Fitting a helical minibinder to a 3CxxC-type domain

The chemical problem at this site is its mixed character. The target, a 3CxxC-type domain-containing protein from Percomorphaceae, presents strands in which aromatic and aliphatic side chains lie beside arginines and exposed backbone. A binder has to cover the nonpolar patches while leaving the polar groups with partners or with water. Here a 71-residue minibinder approaches the site with two helices. All structures are computed, and each effect on binding is a call based on how a predicted interface was rated, with nothing measured.

Target sequence: FKTDLRWAPSLWRDTFVELLDDELAHGDDWFLNFNYTLTDKISQEEKKRGLKVFQSHTHGKFQCQRCRRFWSSAHVSVLFHYRLRKKRGIVVMRPFGQACLDCKGRFTLPFFSKEDVEKVLLKLFSKIRKNCYGEHDEDDEPPPSERVVFTKPHVSELCEACQQGTCSQRDDP

Starting binder, the first parent sequence: MSELNELFEELVDAAEDGDIPYLKQVNRIINDYYETGDAELAIRELREVLPQVKNPEFRRIIEAMIRVLQQ

A model of the two together, with the target as the first chain:
Amino acid sequence: FKTDLRWAPSLWRDTFVELLDDELAHGDDWFLNFNYTLTDKISQEEKKRGLKVFQSHTHGKFQCQRCRRFWSSAHVSVLFHYRLRKKRGIVVMRPFGQACLDCKGRFTLPFFSKEDVEKVLLKLFSKIRKNCYGEHDEDDEPPPSERVVFTKPHVSELCEACQQGTCSQRDDP
Amino acid sequence: MSELNELFEELVDAAEDGDIPYLKQVNRIINDYYETGDAELAIRELREVLPQVKNPEFRRIIEAMIRVLQQ
């Protein structure tokens, strides 16, 4: 069974496969891969070839590799590139890391609950249906409220997504 | 590692319908590699796929993946 204490690509892959047939009923093959240098910028050529970008934020947990402290964040960024070509789709994803507040070392990759992975992937499949298949879901709008999760305050210097400029949590109203 | 993702995208594009089971198998091998870092296992498993593949373009791309993993 999955440990919730480390970054686990298999959790994302297995969940993707579990949801795929119900969420995309078009008979096309879809694949999930990972790229830890993925950015939200795509070239004009990639855009012409049908590449699309989706960024989501979700709850995630971290453990410092040095001091072994745990922390949670409600603002963990996960970035996706996706495209459908000739009845075959590819999704490439990147989770963004955070550094320990006390140790400030290298970014640690997040670990996620199955429930949070499912929520993110369902949003991704909604985007795929809209942008690759021309289908509109009534649930395109965000839910009216989300469960309250107590997390440490967001510190942009410790956030890999903010260093790349893909983190939306830095802005105050 | 991003070279493997680019090669996998080429593999998807080169695949014929008969290649789809092998494409799924290669996808699993690559994802397992991302989790474990075990390049020698990934190479061995990719080499087990090669003799089953009849599509020459598909074979060449798998061979390129093996070369990347050997670096």

The first mutant, Glu9Val in the binder's first helix, is predicted to be deleterious. Glutamate rests against the target's Ile90, whereas valine only grazes Ile90 and Arg83. The binder's Val12 also loses its hold on target Phe31 and Ile90, so the short, branched side chain seems to fit this stretch less well.

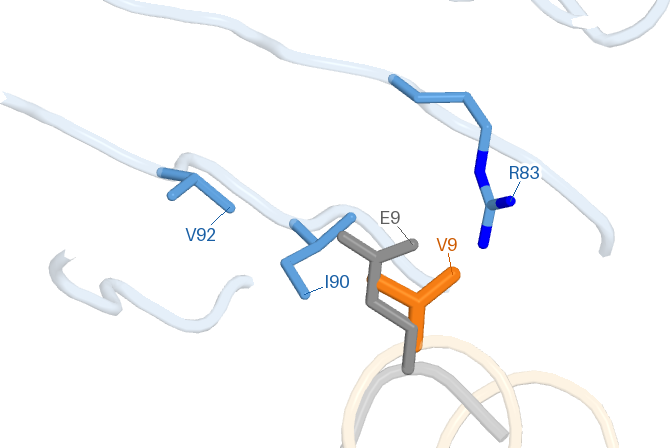
Glu9Val near target Arg83, Ile90 and Val92, with the old side chain in gray, the new one in orange and target residues in blue. Each close-up shows one of several predicted models, with close polar atoms joined by dashes; the text counts only contacts that most of the models share.

Glu16Leu, in the loop between the binder's helices, is predicted to be neutral. Either side chain merely brushes the target's Arg88, which probably leaves little to gain or lose. The parent sequence stays as it is.

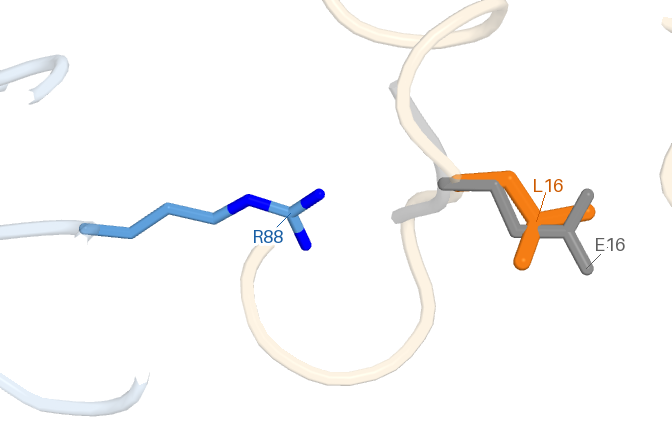
Glu16Leu beside target Arg88.

For Phe8Met, in the first helix, the predicted effect is negative. Phenylalanine lies against the target's Phe31 and Asn33, but methionine keeps only Asn33. The binder's Asn27 also loses its hydrogen bonds to target Asn33 and the Leu32 backbone. A flexible thioether appears to be a poor substitute for a ring against a ring.

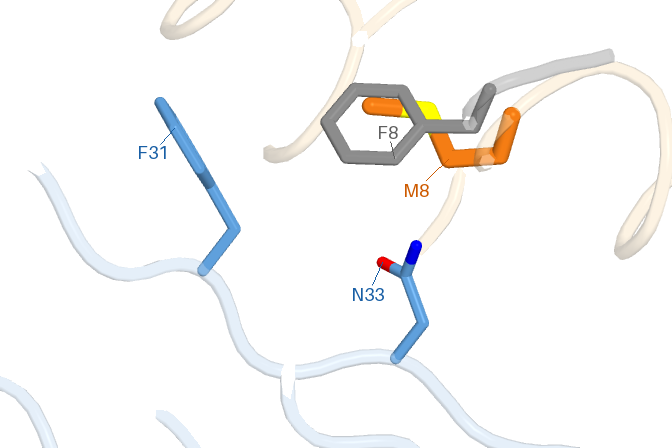
Phe8Met with target Phe31 and Asn33.

Asp17Glu, at the start of the second helix, comes out neutral in the prediction. The longer acid gives up aspartate's salt bridge to target Arg88, while the binder's Glu9 gains one to target Arg83. The changes may offset each other, and the swap is not kept.

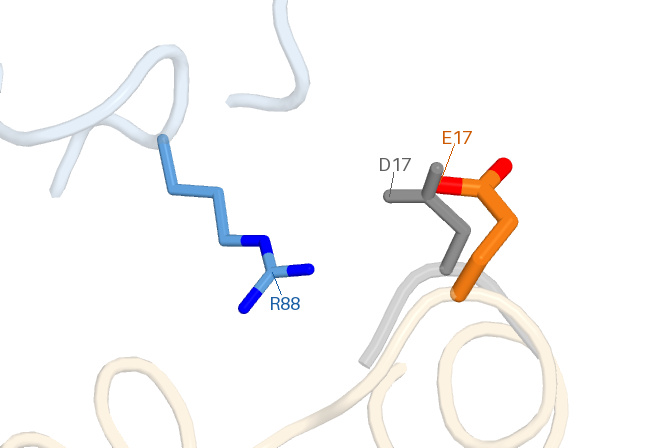
Asp17Glu beside target Arg88.

Asp19Glu, a little further along that helix, is predicted to be beneficial. Neither residue makes a lasting contact with the target, so the interface offers no explanation. Glutamate generally suits helices better than aspartate and might steady the binder itself. Glu19 enters the parent sequence.

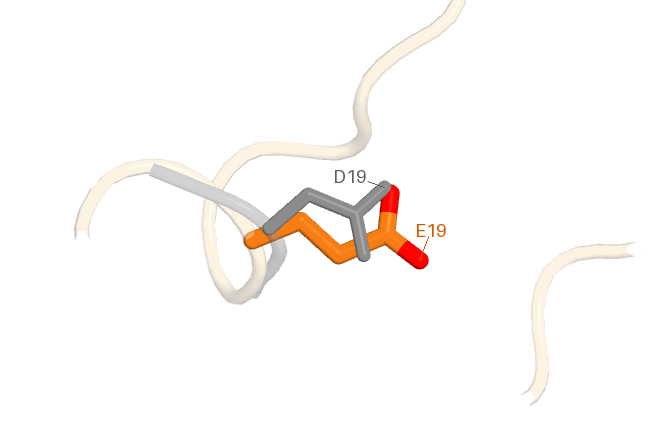
Asp19Glu, with no target residue near enough to be drawn.

Phe8Gln has a negative predicted effect. Glutamine forms a hydrogen bond to the target's Asn33 but abandons Phe31, and the binder's Asn5 loses its bond to the backbone of target Phe34. As with methionine, the likely cost is the missing aromatic contact.

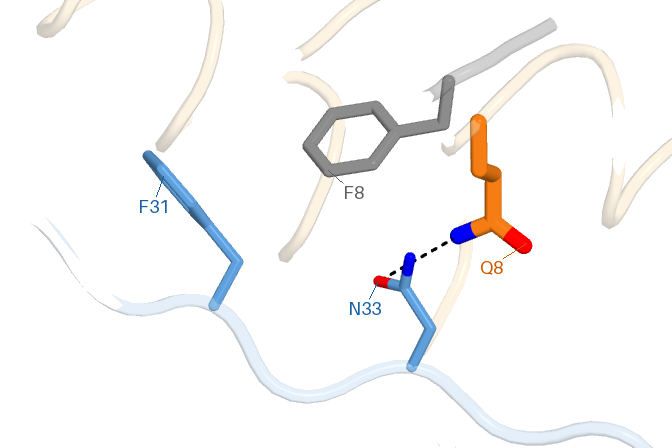
Phe8Gln with target Phe31 and Asn33.

Ile20His, in the second helix, is predicted to be strongly deleterious. Isoleucine nestles against the target's Asp29 and Arg88. Histidine hydrogen-bonds to Asp29 but leaves Arg88, and further along the helix the binder's Asn27 lets go of the target's Leu32 backbone. The flat, polar ring may change how the whole helix sits.

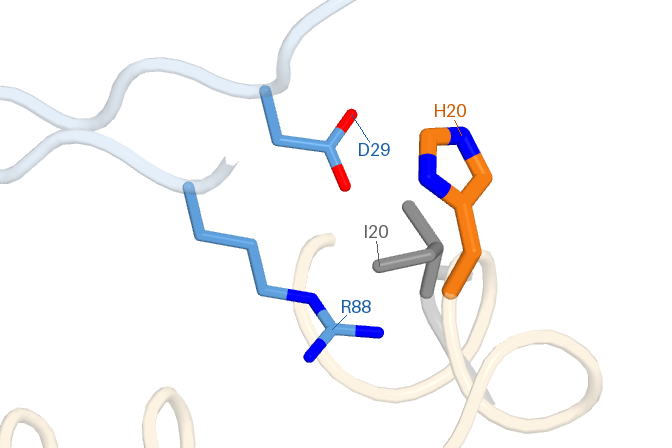
Ile20His with target Asp29 and Arg88.

The predicted effect of Leu23Ala, a turn further on, is neutral. Alanine still touches the target's Phe31, as leucine does, suggesting that the helix lies close enough for a methyl group to serve. The parent sequence keeps leucine.

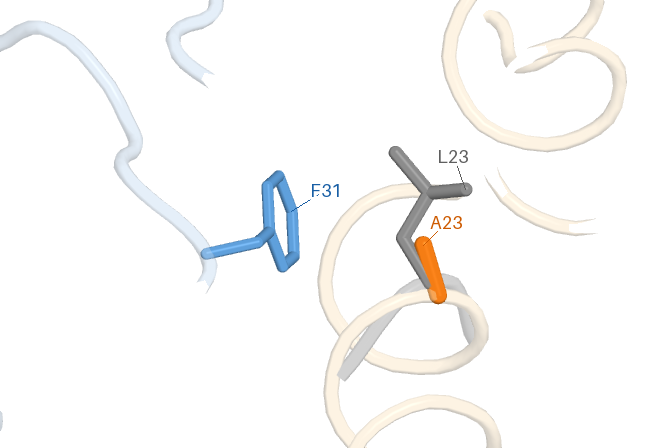
Leu23Ala against target Phe31.

With Asn31Glu, also in the second helix, the predicted effect is large and negative. Asparagine sits against the target's Arg13 and Phe34 and hydrogen-bonds to the Leu32 backbone. Glutamate trades that bond for a salt bridge to Arg13, while the binder's Tyr34 comes away from target Phe34. A long, charged side chain may be hard to accommodate beside that ring, even with an arginine to pair with.

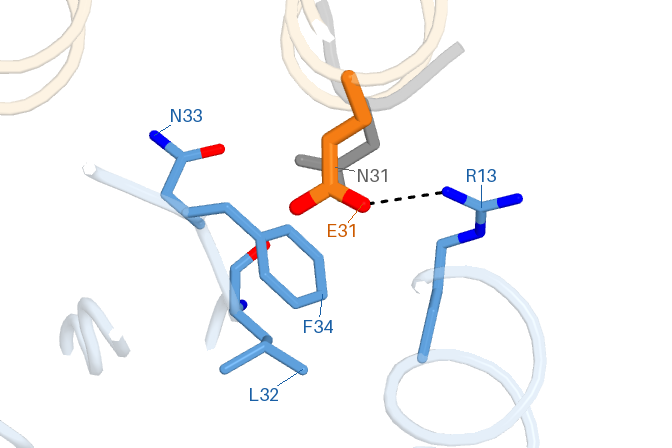
Asn31Glu among target Arg13, Leu32, Asn33 and Phe34.

Asp13Ile, back in the first helix, is predicted to be deleterious. Aspartate forms salt bridges with the target's Arg83 and Arg85, whereas isoleucine can only lean on Arg85. Nonpolar contact is apparently inadequate compensation for leaving these charges without their partner.

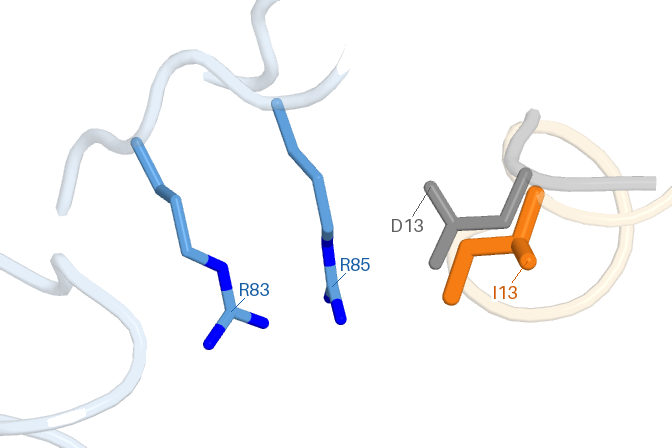
Asp13Ile facing target Arg83 and Arg85.

Ile20Gln has a strongly negative predicted effect. Glutamine hydrogen-bonds to both target Asp29 and Arg88, which looks attractive locally. However, the binder's Asp17 loses its salt bridge to Arg88, and its Asn27 and Asn31 both release the target's Leu32 backbone. The new bonds seem to come at the expense of the wider fit.

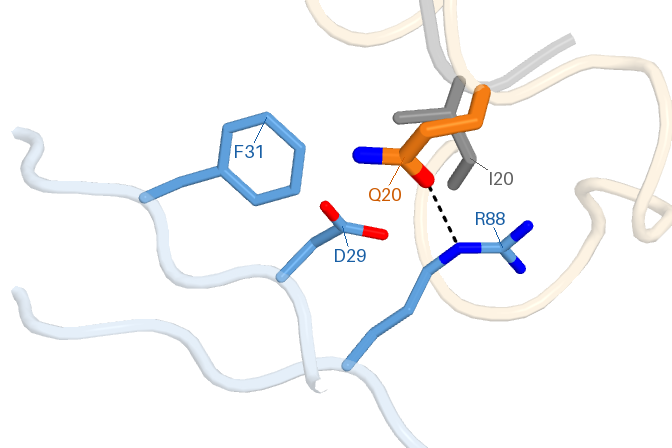
Ile20Gln with target Asp29, Phe31 and Arg88.

Ile20Phe is predicted to be highly deleterious. Phenylalanine keeps no stable contact with target Asp29, Arg88 or anything else across the interface, and binder Asn27 again loses the target's Leu32 backbone. Hydrophobicity alone therefore seems insufficient. Taken with histidine and glutamine, this points to a need for isoleucine's compact, branched shape.

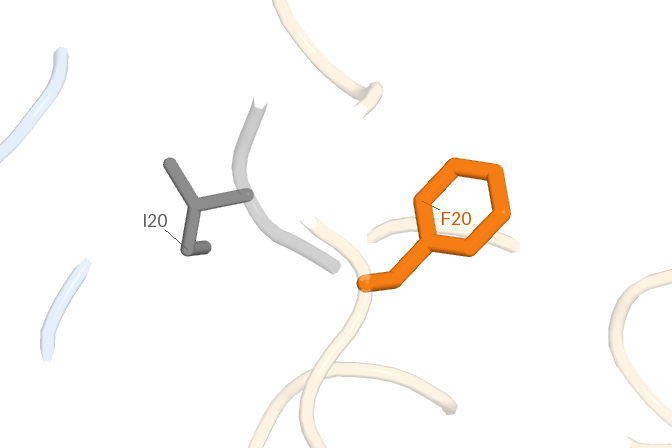
Ile20Phe, with the old binder laid onto the new pose and no target residue close enough to be drawn.

Glu35Ser, at the far end of the second helix, is predicted to be neutral. Glutamate touches the target's Pro9 and hydrogen-bonds to Ser10, while serine retains only the Pro9 contact. That peripheral bond probably contributes little, since water can replace it. Glutamate stays.

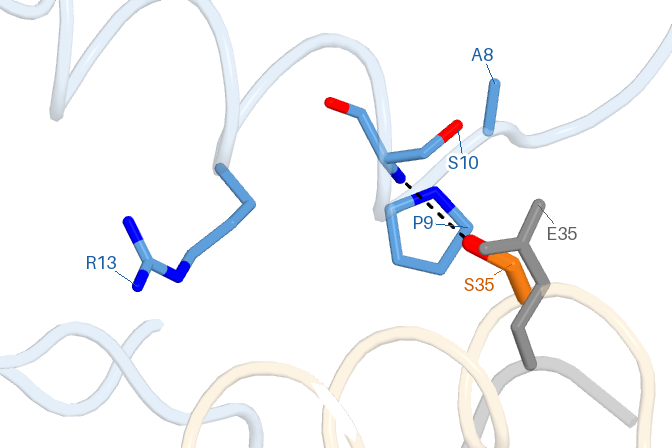
Glu35Ser near target Ala8, Pro9, Ser10 and Arg13.

For Lys24Arg, midway along the second helix, the prediction is neutral. Lysine scarcely reaches the target's Asp29 and Phe31, whereas arginine forms a salt bridge with the first and lies against the second. The contacts do not explain why this brings no advantage, and the swap is left behind.

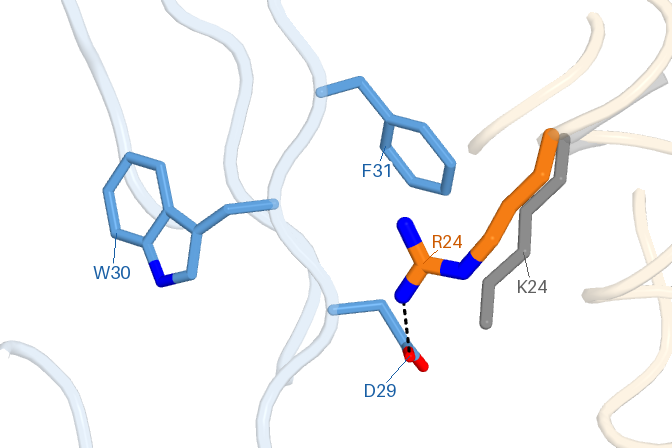
Lys24Arg near target Asp29, Trp30 and Phe31.

Asn31Thr is predicted to be beneficial. Threonine keeps asparagine's contacts with the target's Arg13 and Phe34 and adds Pro9, although the hydrogen bond to the Leu32 backbone goes. Since glutamate also loses that bond, its loss alone is unlikely to explain the glutamate result. A small, uncharged side chain with a methyl group seems better suited to this partly nonpolar spot. Thr31 joins Glu19 in the parent sequence.

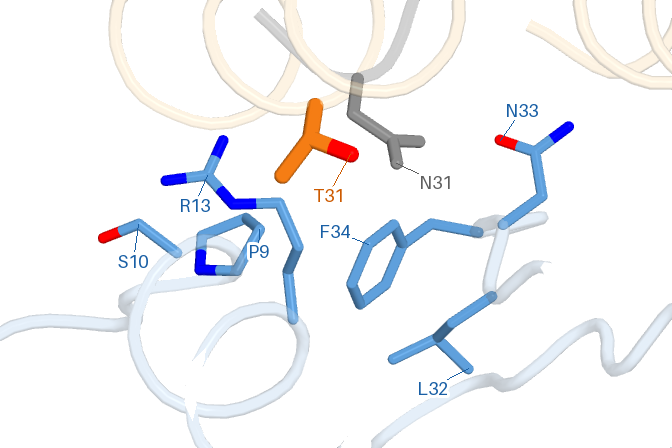
Asn31Thr among target Pro9, Ser10, Arg13, Leu32, Asn33 and Phe34.

The predicted effect of Asn5Gln, early in the first helix, is positive. In the parent sequence, asparagine touches only the target's Asn35. Glutamine hydrogen-bonds to Asn35 and also spreads over target Asn33, Phe34 and Val92. Meanwhile, binder Asn27 regains its bond to target Asn33, and binder Thr31 leaves target Pro9 and bonds to Arg13. The extra methylene plausibly gives the amide the reach to settle across the strands, and the swap is kept.

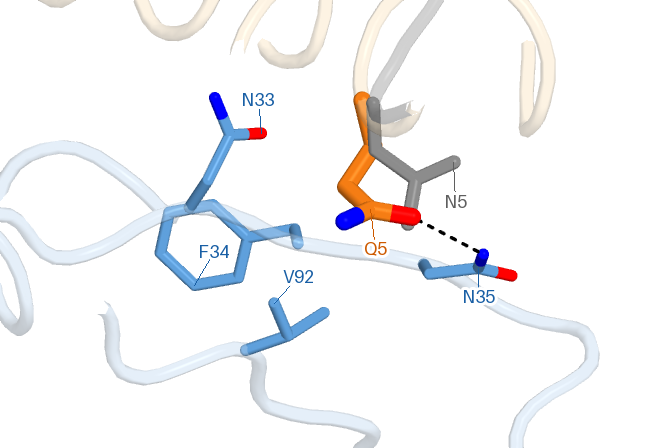
Asn5Gln with target Asn33, Phe34, Asn35 and Val92.

The best design carries Asn5Gln, Asp19Glu and Asn31Thr. It is predicted to be far better than the starting binder, and its interface is modelled with confidence.

Final sequence: MSELQELFEELVDAAEDGEIPYLKQVNRIITDYYETGDAELAIRELREVLPQVKNPEFRRIIEAMIRVLQQ

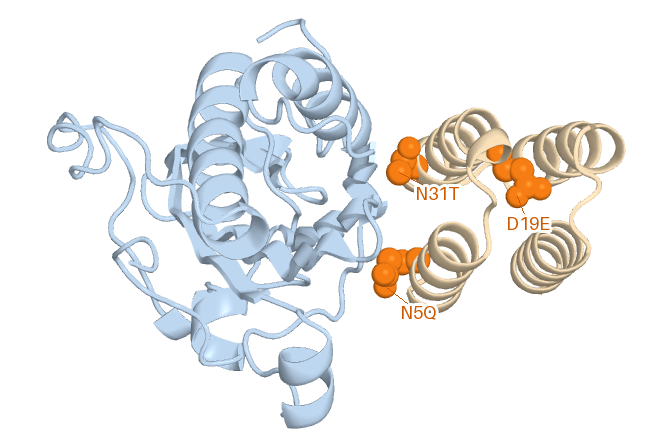
The final complex, with the target in pale blue, the binder in pale orange and the side chains that differ from the start as orange spheres.

For this target, the predictions favor a binder with a closely fitted nonpolar center: an aromatic ring at position 8 against target Phe31, and isoleucine at position 20 against target Asp29 and Arg88. Binder Val12 and Asn27 also sit in the interface, though neither is varied here. Around this center, the predictions favor an acid at position 13 for target Arg83 and Arg85, glutamate over valine at 9, the longer amide at 5 and a small, uncharged threonine at 31. Away from the interface, glutamate is preferred to aspartate at 19.

Binder positions 16, 17, 23, 24 and 35 tolerate the swaps tried. The changes to avoid are removing the ring at 8 or the charge at 13, shortening 9 to valine, putting polar or aromatic side chains at 20, and placing glutamate at 31. In these models, a new hydrogen bond or salt bridge is a poor trade when it disturbs the surrounding fit.